The target was a heavy-metal-associated domain-containing protein from Mucilaginibacter.

Target sequence (residues cited without a prefix): MAASKTILFKTSMKCAGCVASVTPGLDALKEVRSWKADVSGAEKTLTVDAEETAIPIVVAVLEKVGFKAERIS

Starting antibody Fv (heavy chain H: and light chain L:, each numbered sequentially): VH: QVQLQQSGAEVKKPGESLKISCEASGYDFTIYPIGWVRQMPGKGLEWMGIIDPGDSETRYSPPFQGQVTITADRSITTAYLEWSSLKASDTAMYYCARAGPALTGGYLDPWGQGTLVTVSS VL: DIQMTQSPDSLAVSLGERATINCESSQTLVSSQSDDNLLAWYQQKPGQPPKLLISWASDRASGVPDRFSGSGSGTSFTLTISSLQAEDVAVYYCQQYHSSPVTFGQGTRLEIK

Structure prediction before any mutation:
């Protein structure tokens, strides 16, 4: 089995429009098996099912459209 | 380890051409643009421009548009800064730095060690 | 272009005391996409390249001591060194990355009093 993990990010995305703006970039990542954003709570999160080698790439996708991302698990 | 290694110091005369290099290692070169920063002797930092090595798109700060050419070679993970005809006023330290993934620049980390260019008669 | 103005141009601070450097932008640095402030701080020691200290106005870069902190929002930002050490003698620059082209402040020289 591939060494895929559930990786949690804290992000600066604040609404559904923010999630829509990163969706094309995240969907294009072959290193990411699935992802889910949750911007409904106080902490805005992105959950990613991928290998740890994908962490810099996921961060770059968010930063490219103007959001920061920090792994928290 | 992410590193940027720049070519060595240059002593040139006005009118000569010059191409200095910035070799990147320790990351996927195509993800992050490379920016160039000038620092004239005793002066502050000046943004020159940026290249996205993934698609070779460039942007120049207005004072440098048409004055220098920024290029990259993905096969050797190297960015370049080039003058076709140096002026004495080009005497400065030149840094490359890894920028954020957007061509608007982002914050710069890491920086190269710098290339001193001296242009004098 | 967004103008970045630092104050003071230079300051001298006694060892162990607090140093405060201000940076003001001609336009807001708050992201149109988020609440983030798109500002960085750099330290440049003599004969060395600049080194990233702070990104996103307040996030310390890896390996940067806790005595460095960034604060502020909108158009007004502050770099604070809570207890000055001898190795903190340098020129400090702010930099905006809100709008192209990237611009830097003019620099603030910090010395030991």
């Amino acid at each position: 089995m591939a060494a895929s993990k559930t990786i949690l990010f804290k992000t600066s995305m604040k609404c559904a429009g923010c999630v829509a703006s990163v969706t094309p970039g995240l969907d294009a990542l072959k290193e990411v098996r699935s992802w889910k954003a949750d911007v409904s709570g106080a902490e805005k999160t992105l959950t990613v099912d991928a290998e740890e080698t994908a962490i810099p790439i996921v961060v770059a996708v968010l930063e490219k459209v103007g959001f920061k991302a920090e792994r928290i698990s | 380890q992410v590193q940027l290694q720049q070519s060595g110091a240059e002593v040139k005369k006005p009118g000569e051409s010059l191409k200095i290099s910035c070799e990147a290692s320790g990351y996927d070169f195509t993800i992050y643009p490379i920016g160039w920063v000038r620092q004239m002797p005793g002066k502050g930092l000046e943004w020159m421009g940026i290249i996205d090595p993934g698609d070779s798109e460039t942007r120049y700060s207005p004072p440098f548009q048409g004055q220098v050419t920024i290029t990259a070679d993905r096969s050797i993970t190297t960015a370049y800064l080039e003058w076709s005809s140096l002026k004495a006023s080009d005497t400065a330290m030149y840094y490359c730095a890894r920028a954020g993934p957007a061509l608007t620049g982002g914050y710069l980390d890491p920086w190269g060690q710098g290339t001193l260019v001296t242009v004098s008669s | 272009d967004i103008q970045m103005t630092q104050s003071p141009d230079s300051l001298a601070v006694s060892l162990g005391e607090r140093a405060t450097i201000n940076c003001e932008s001609s336009q807001t640095l708050v992201s149109s996409q988020s609440d983030d402030n798109l500002l960085a701080w750099y330290q440049q020691k003599p004969g060395q390249p600049p080194k990233l200290l702070i990104s996103w106005a307040s996030d310390r870069a890896s390996g940067v001591p806790d005595r460095f902190s960034g604060s502020g929002s909108g158009t007004s930002f502050t770099l604070t060194i809570s207890s000055l050490q001898a190795e903190d003698v340098a020129v400090y620059y702010c930099q905006q990355y809100h709008s192209s082209p990237v611009t830097f402040g003019q620099g603030t020289r910090l010395e030991i009093k």

However plausible, all the structures and binding effects here were computed, not measured.

## Variant 1: H:Y107I

H:Y107, in CDR-H3, hydrogen-bonded to E63. The predicted interface with H:Y107I was likely worse than that of the starting design, which remained the running best. Isoleucine made no lasting contact, presumably because it lacks both the reach and the hydroxyl to engage the glutamate.

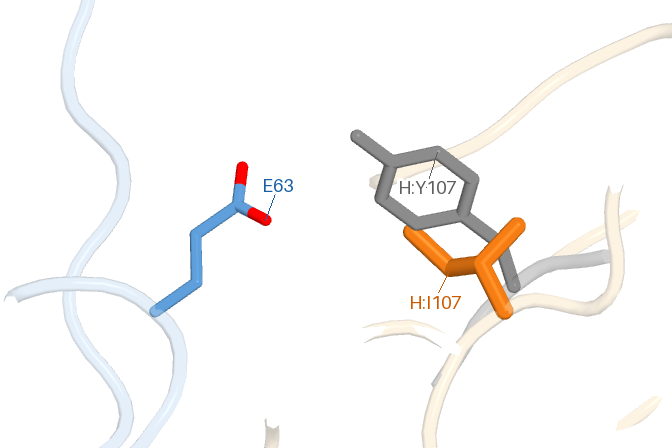
H:Y107I beside E63, with the old side chain gray, the new one orange and the target blue. The close-ups each come from a single predicted structure, whose polar contacts are dashed; some don't hold up in repeat predictions, and the text doesn't count them.

## Variant 2: H:P101Y and L:D35E

H:P101 in CDR-H3 rested against the helical residues A60, E63 and K64, while L:D35 in CDR-L1 formed a salt bridge with K14. Predicted binding after these substitutions was weaker, and both were dropped. The variant could not be placed reliably on the target, leaving the cause unclear.

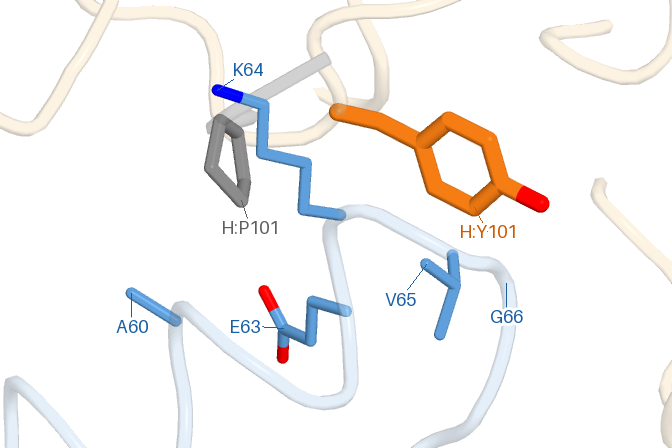
H:P101Y laid onto the earlier pose, near A60, E63 and K64.

## Variant 3: H:Y32L, L:D35G and L:D36E

H:Y32 in CDR-H1 touched A60. In CDR-L1, L:D35 paired with K14, and L:D36 hydrogen-bonded to S12 and lay against K68. Against the running best, this trio was computed to be far worse and was discarded. No dependable pose emerged, perhaps because several contacts were disturbed at once.

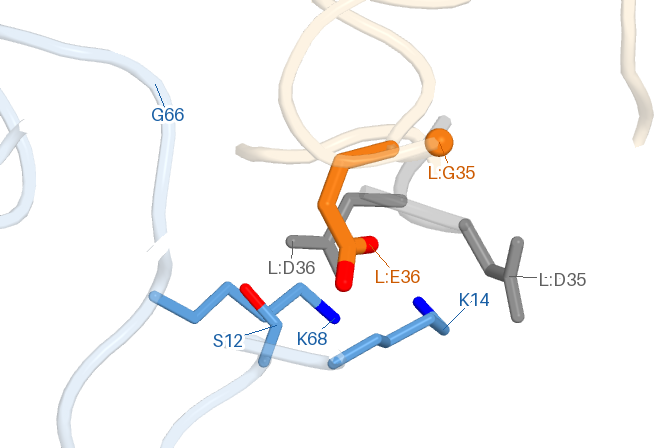
L:D36E and L:D35G with S12, K14, G66 and K68.

## Variant 4: H:P101M

Methionine replaced the proline lying against A60, E63 and K64. The modelled interface was likely better than that of the running best, so H:P101M was carried forward.

H:M101 touched G66, and K64 gained three partners: a hydrogen bond from the H:I31 backbone, a salt bridge with H:D52 and a backbone-to-backbone bond with H:G100. A flexible, unbranched residue may have let the loop settle differently around K64.

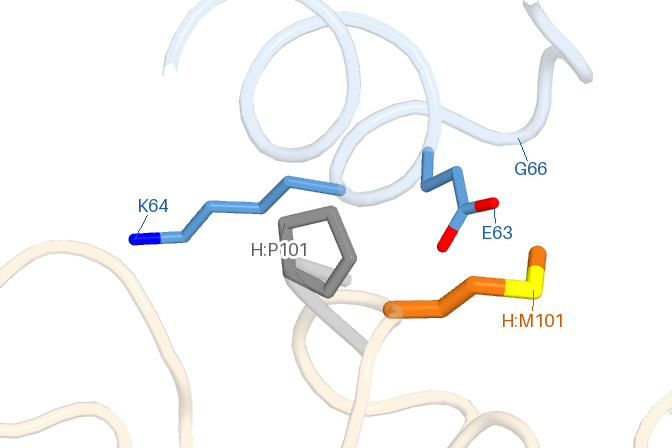
H:P101M near E63, K64 and G66, with the old binder laid onto the new pose.

## Variant 5: H:D52K, H:G100N and L:Q33N

H:D52 in CDR-H2 and H:G100 in CDR-H3 both held K64, while L:Q33 in CDR-L1 touched F67. Binding was predicted to weaken, and none of the three was kept.

H:K52 lost the salt bridge, H:N100 bonded to E63 instead, and L:N33 still touched F67. Placing a positive charge near K64 could have hurt, though that effect was not isolated.

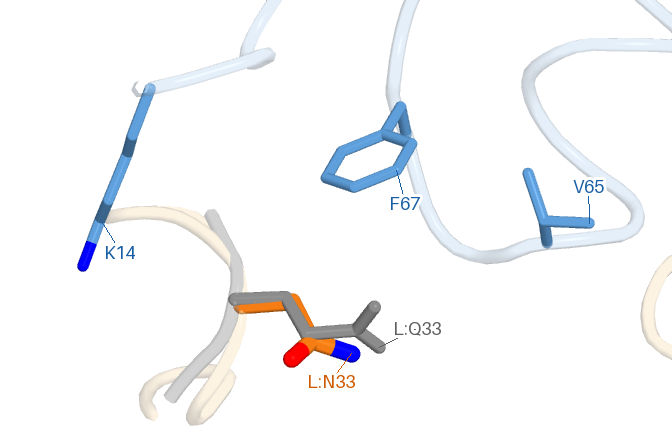
L:Q33N with K14, V65 and F67.

## Variant 6: L:S32R

L:S32 in CDR-L1 hydrogen-bonded to K14 through its backbone. Compared with the running best, L:S32R was predicted to be about equivalent and was not adopted. Arginine found no steady partner, suggesting that the original bond contributed little.

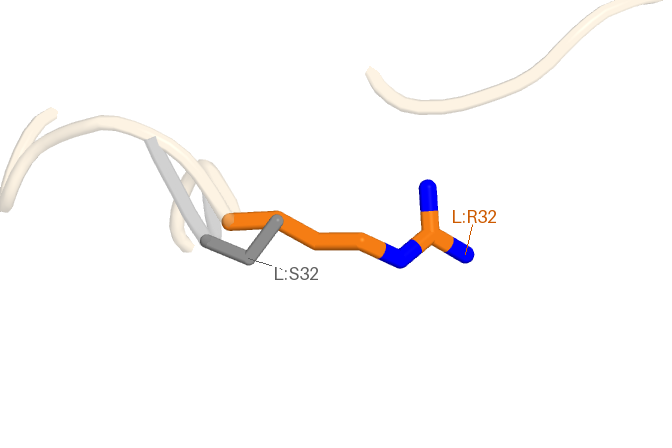
L:S32R, with no target residue close enough to draw.

## Variant 7: H:I31D, L:S34I and L:W56Q

The backbone of H:I31 in CDR-H1 bonded to K64, L:S34 in CDR-L1 sat against S12 and F67, and L:W56 in CDR-L2 covered E63, F67 and K68. The predicted interface was far worse than that of the running best, which stood. No trustworthy pose was found. Losing the broad tryptophan ring was one plausible cause among the three.

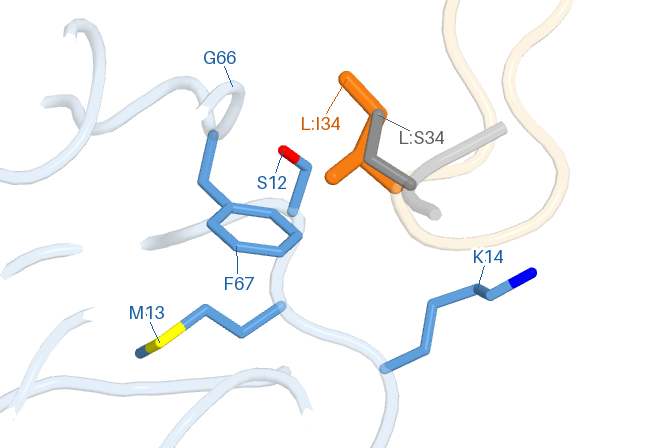
L:S34I laid onto the earlier pose, near S12, K14 and F67.

## Variant 8: H:A102T

H:A102 in CDR-H3 shared a backbone-to-backbone hydrogen bond with K64. Expected binding after H:A102T was much weaker, so alanine stayed. The pose was uncertain, but a beta-branched side chain might crowd a spot where the two backbones approach closely.

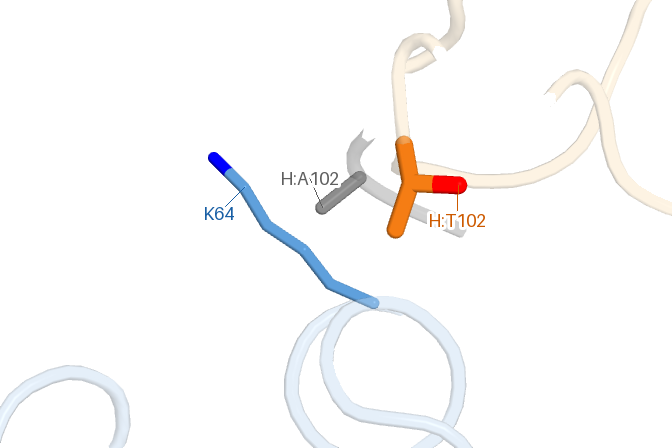
H:A102T beside K64.

## Variant 9: H:L103R

H:L103 in CDR-H3 had no persistent target contact. Set against the running best, H:L103R was computed to be better and was kept. Arginine made no steady contact either, although H:I31 now touched I57. The contacts did not clearly explain the gain, which may have been indirect.

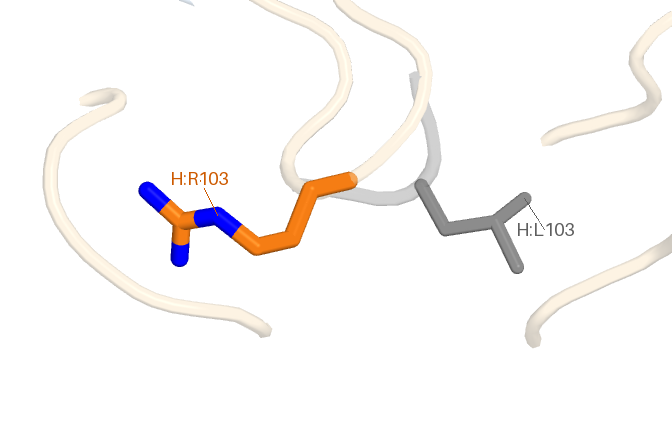
H:L103R, with no target residue within drawing range.

## Variant 10: H:T30L and H:P33D

In CDR-H1, H:T30 only grazed K64, while H:P33 rested against it. The modelled interface for this pair was likely better than that of the running best, and both were carried forward.

H:L30 had no stable contact, while H:D33 formed a salt bridge with K64 as H:D52 lost its own. The new carboxylate may have been better placed, but neither substitution was tested alone.

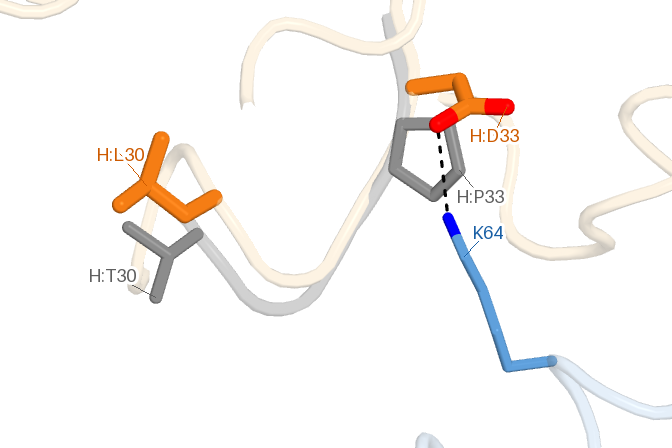
H:P33D and H:T30L with K64.

## Variant 11: L:S34Q

L:S34 nestled against the target's loop residues S12 and F67. Predicted binding after L:S34Q was far weaker, so serine remained.

Glutamine touched K14 and F67 and hydrogen-bonded to the G66 backbone, but left S12. Despite that added bond, the site seemed to prefer a small residue, which would also fit the result with L:S34I in variant 7.

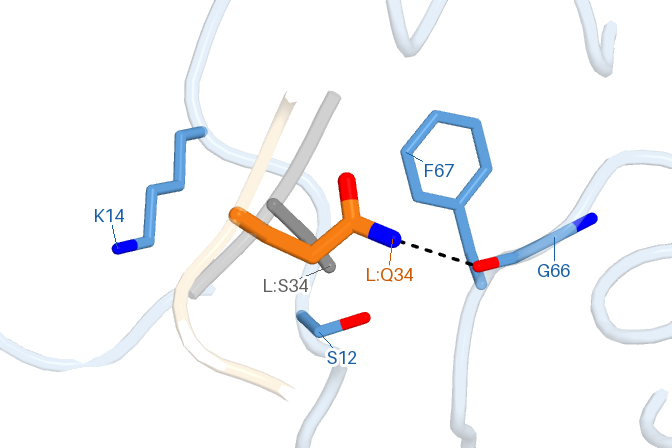
L:S34Q among S12, K14, G66 and F67.

## Variant 12: L:W56D

L:W56 lay across E63, F67 and K68. Relative to the running best, L:W56D was computed to be far worse and was rejected. No reliable pose resulted. Aspartate probably could not replace the aromatic surface, and may also have repelled E63.

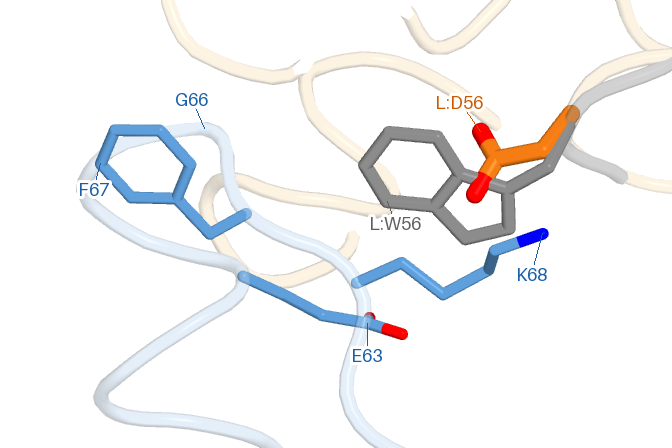
L:W56D laid onto the earlier pose, near E63, F67 and K68.

## Variant 13: L:D35G

This time L:D35, the salt-bridge partner of K14, was changed alone. The predicted interface was likely worse than that of the running best, so aspartate was retained. Glycine only brushed K14, pointing to the lost charge pair as the probable cost.

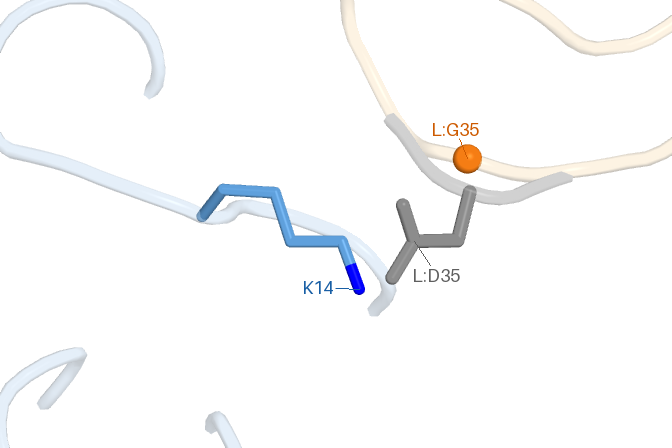
L:D35G beside K14.

## Variant 14: H:I31F, H:Y32F and L:S58D

H:I31 bonded to K64 through its backbone, H:Y32 touched A60, and L:S58 in CDR-L2 had no regular partner. Predicted binding after these substitutions was stronger, and all three were kept.

H:F31 preserved the backbone bond and lay against A60, V61 and K64, while H:F32 still touched A60. L:D58 took over the K68 salt bridge from L:D59, which stayed in contact, and H:D33 lost its bridge to K64. Better hydrophobic cover of the helix, the new charge pair, or both could have helped.

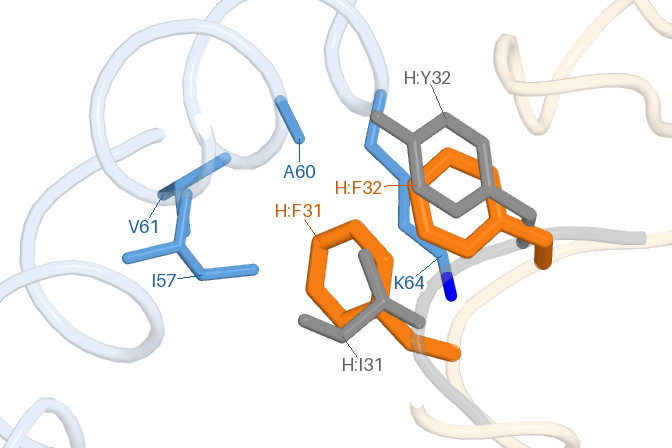
H:I31F and H:Y32F with I57, A60, V61 and K64.

## Variant 15: L:Q33Y

L:Q33 hydrogen-bonded to the V65 backbone and leaned on F67. Against the running best, L:Q33Y was predicted to be far worse and was dropped. Its placement was uncertain, but a rigid ring may have been unable to fit there or reproduce the amide's bond.

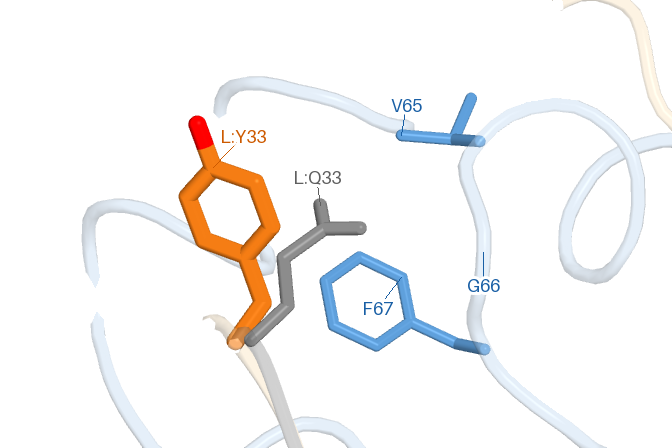
L:Q33Y with V65, G66 and F67.

## What the predictions favored

The overall best was variant 14, predicted to be far better than the start. It carried H:T30L, H:I31F, H:Y32F, H:P33D, H:P101M, H:L103R and L:S58D.

Final sequence: VH: QVQLQQSGAEVKKPGESLKISCEASGYDFLFFDIGWVRQMPGKGLEWMGIIDPGDSETRYSPPFQGQVTITADRSITTAYLEWSSLKASDTAMYYCARAGMARTGGYLDPWGQGTLVTVSS VL: DIQMTQSPDSLAVSLGERATINCESSQTLVSSQSDDNLLAWYQQKPGQPPKLLISWADDRASGVPDRFSGSGSGTSFTLTISSLQAEDVAVYYCQQYHSSPVTFGQGTRLEIK

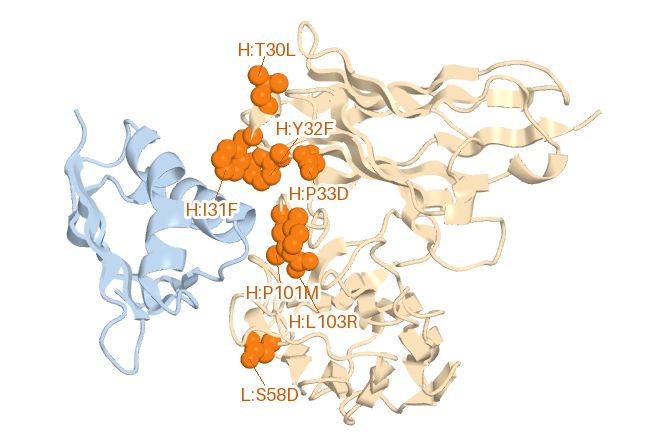
The final complex, with the target pale blue, the binder pale orange and side chains that differ from the start as orange spheres.

On the heavy chain, the predictions favored holding K64 through backbone hydrogen bonds from H:F31, H:G100 and H:A102, with methionine at H:101 and a small residue at H:102. The best design set aromatic rings at H:31 and H:32 against the helix, and H:Y107 bonded to E63. Arginine at H:103 helped without an evident contact.

On the light chain, they favored glutamine at L:33, serine at L:34 and tryptophan at L:56 around F67. Aspartates met the polar loop residues, pairing L:D35 with K14, L:D36 with S12 and L:D58 with K68.

They argued against adding bulk at H:102, L:33 or L:34, stripping the rings from H:107 or L:56, and removing the acid facing K14.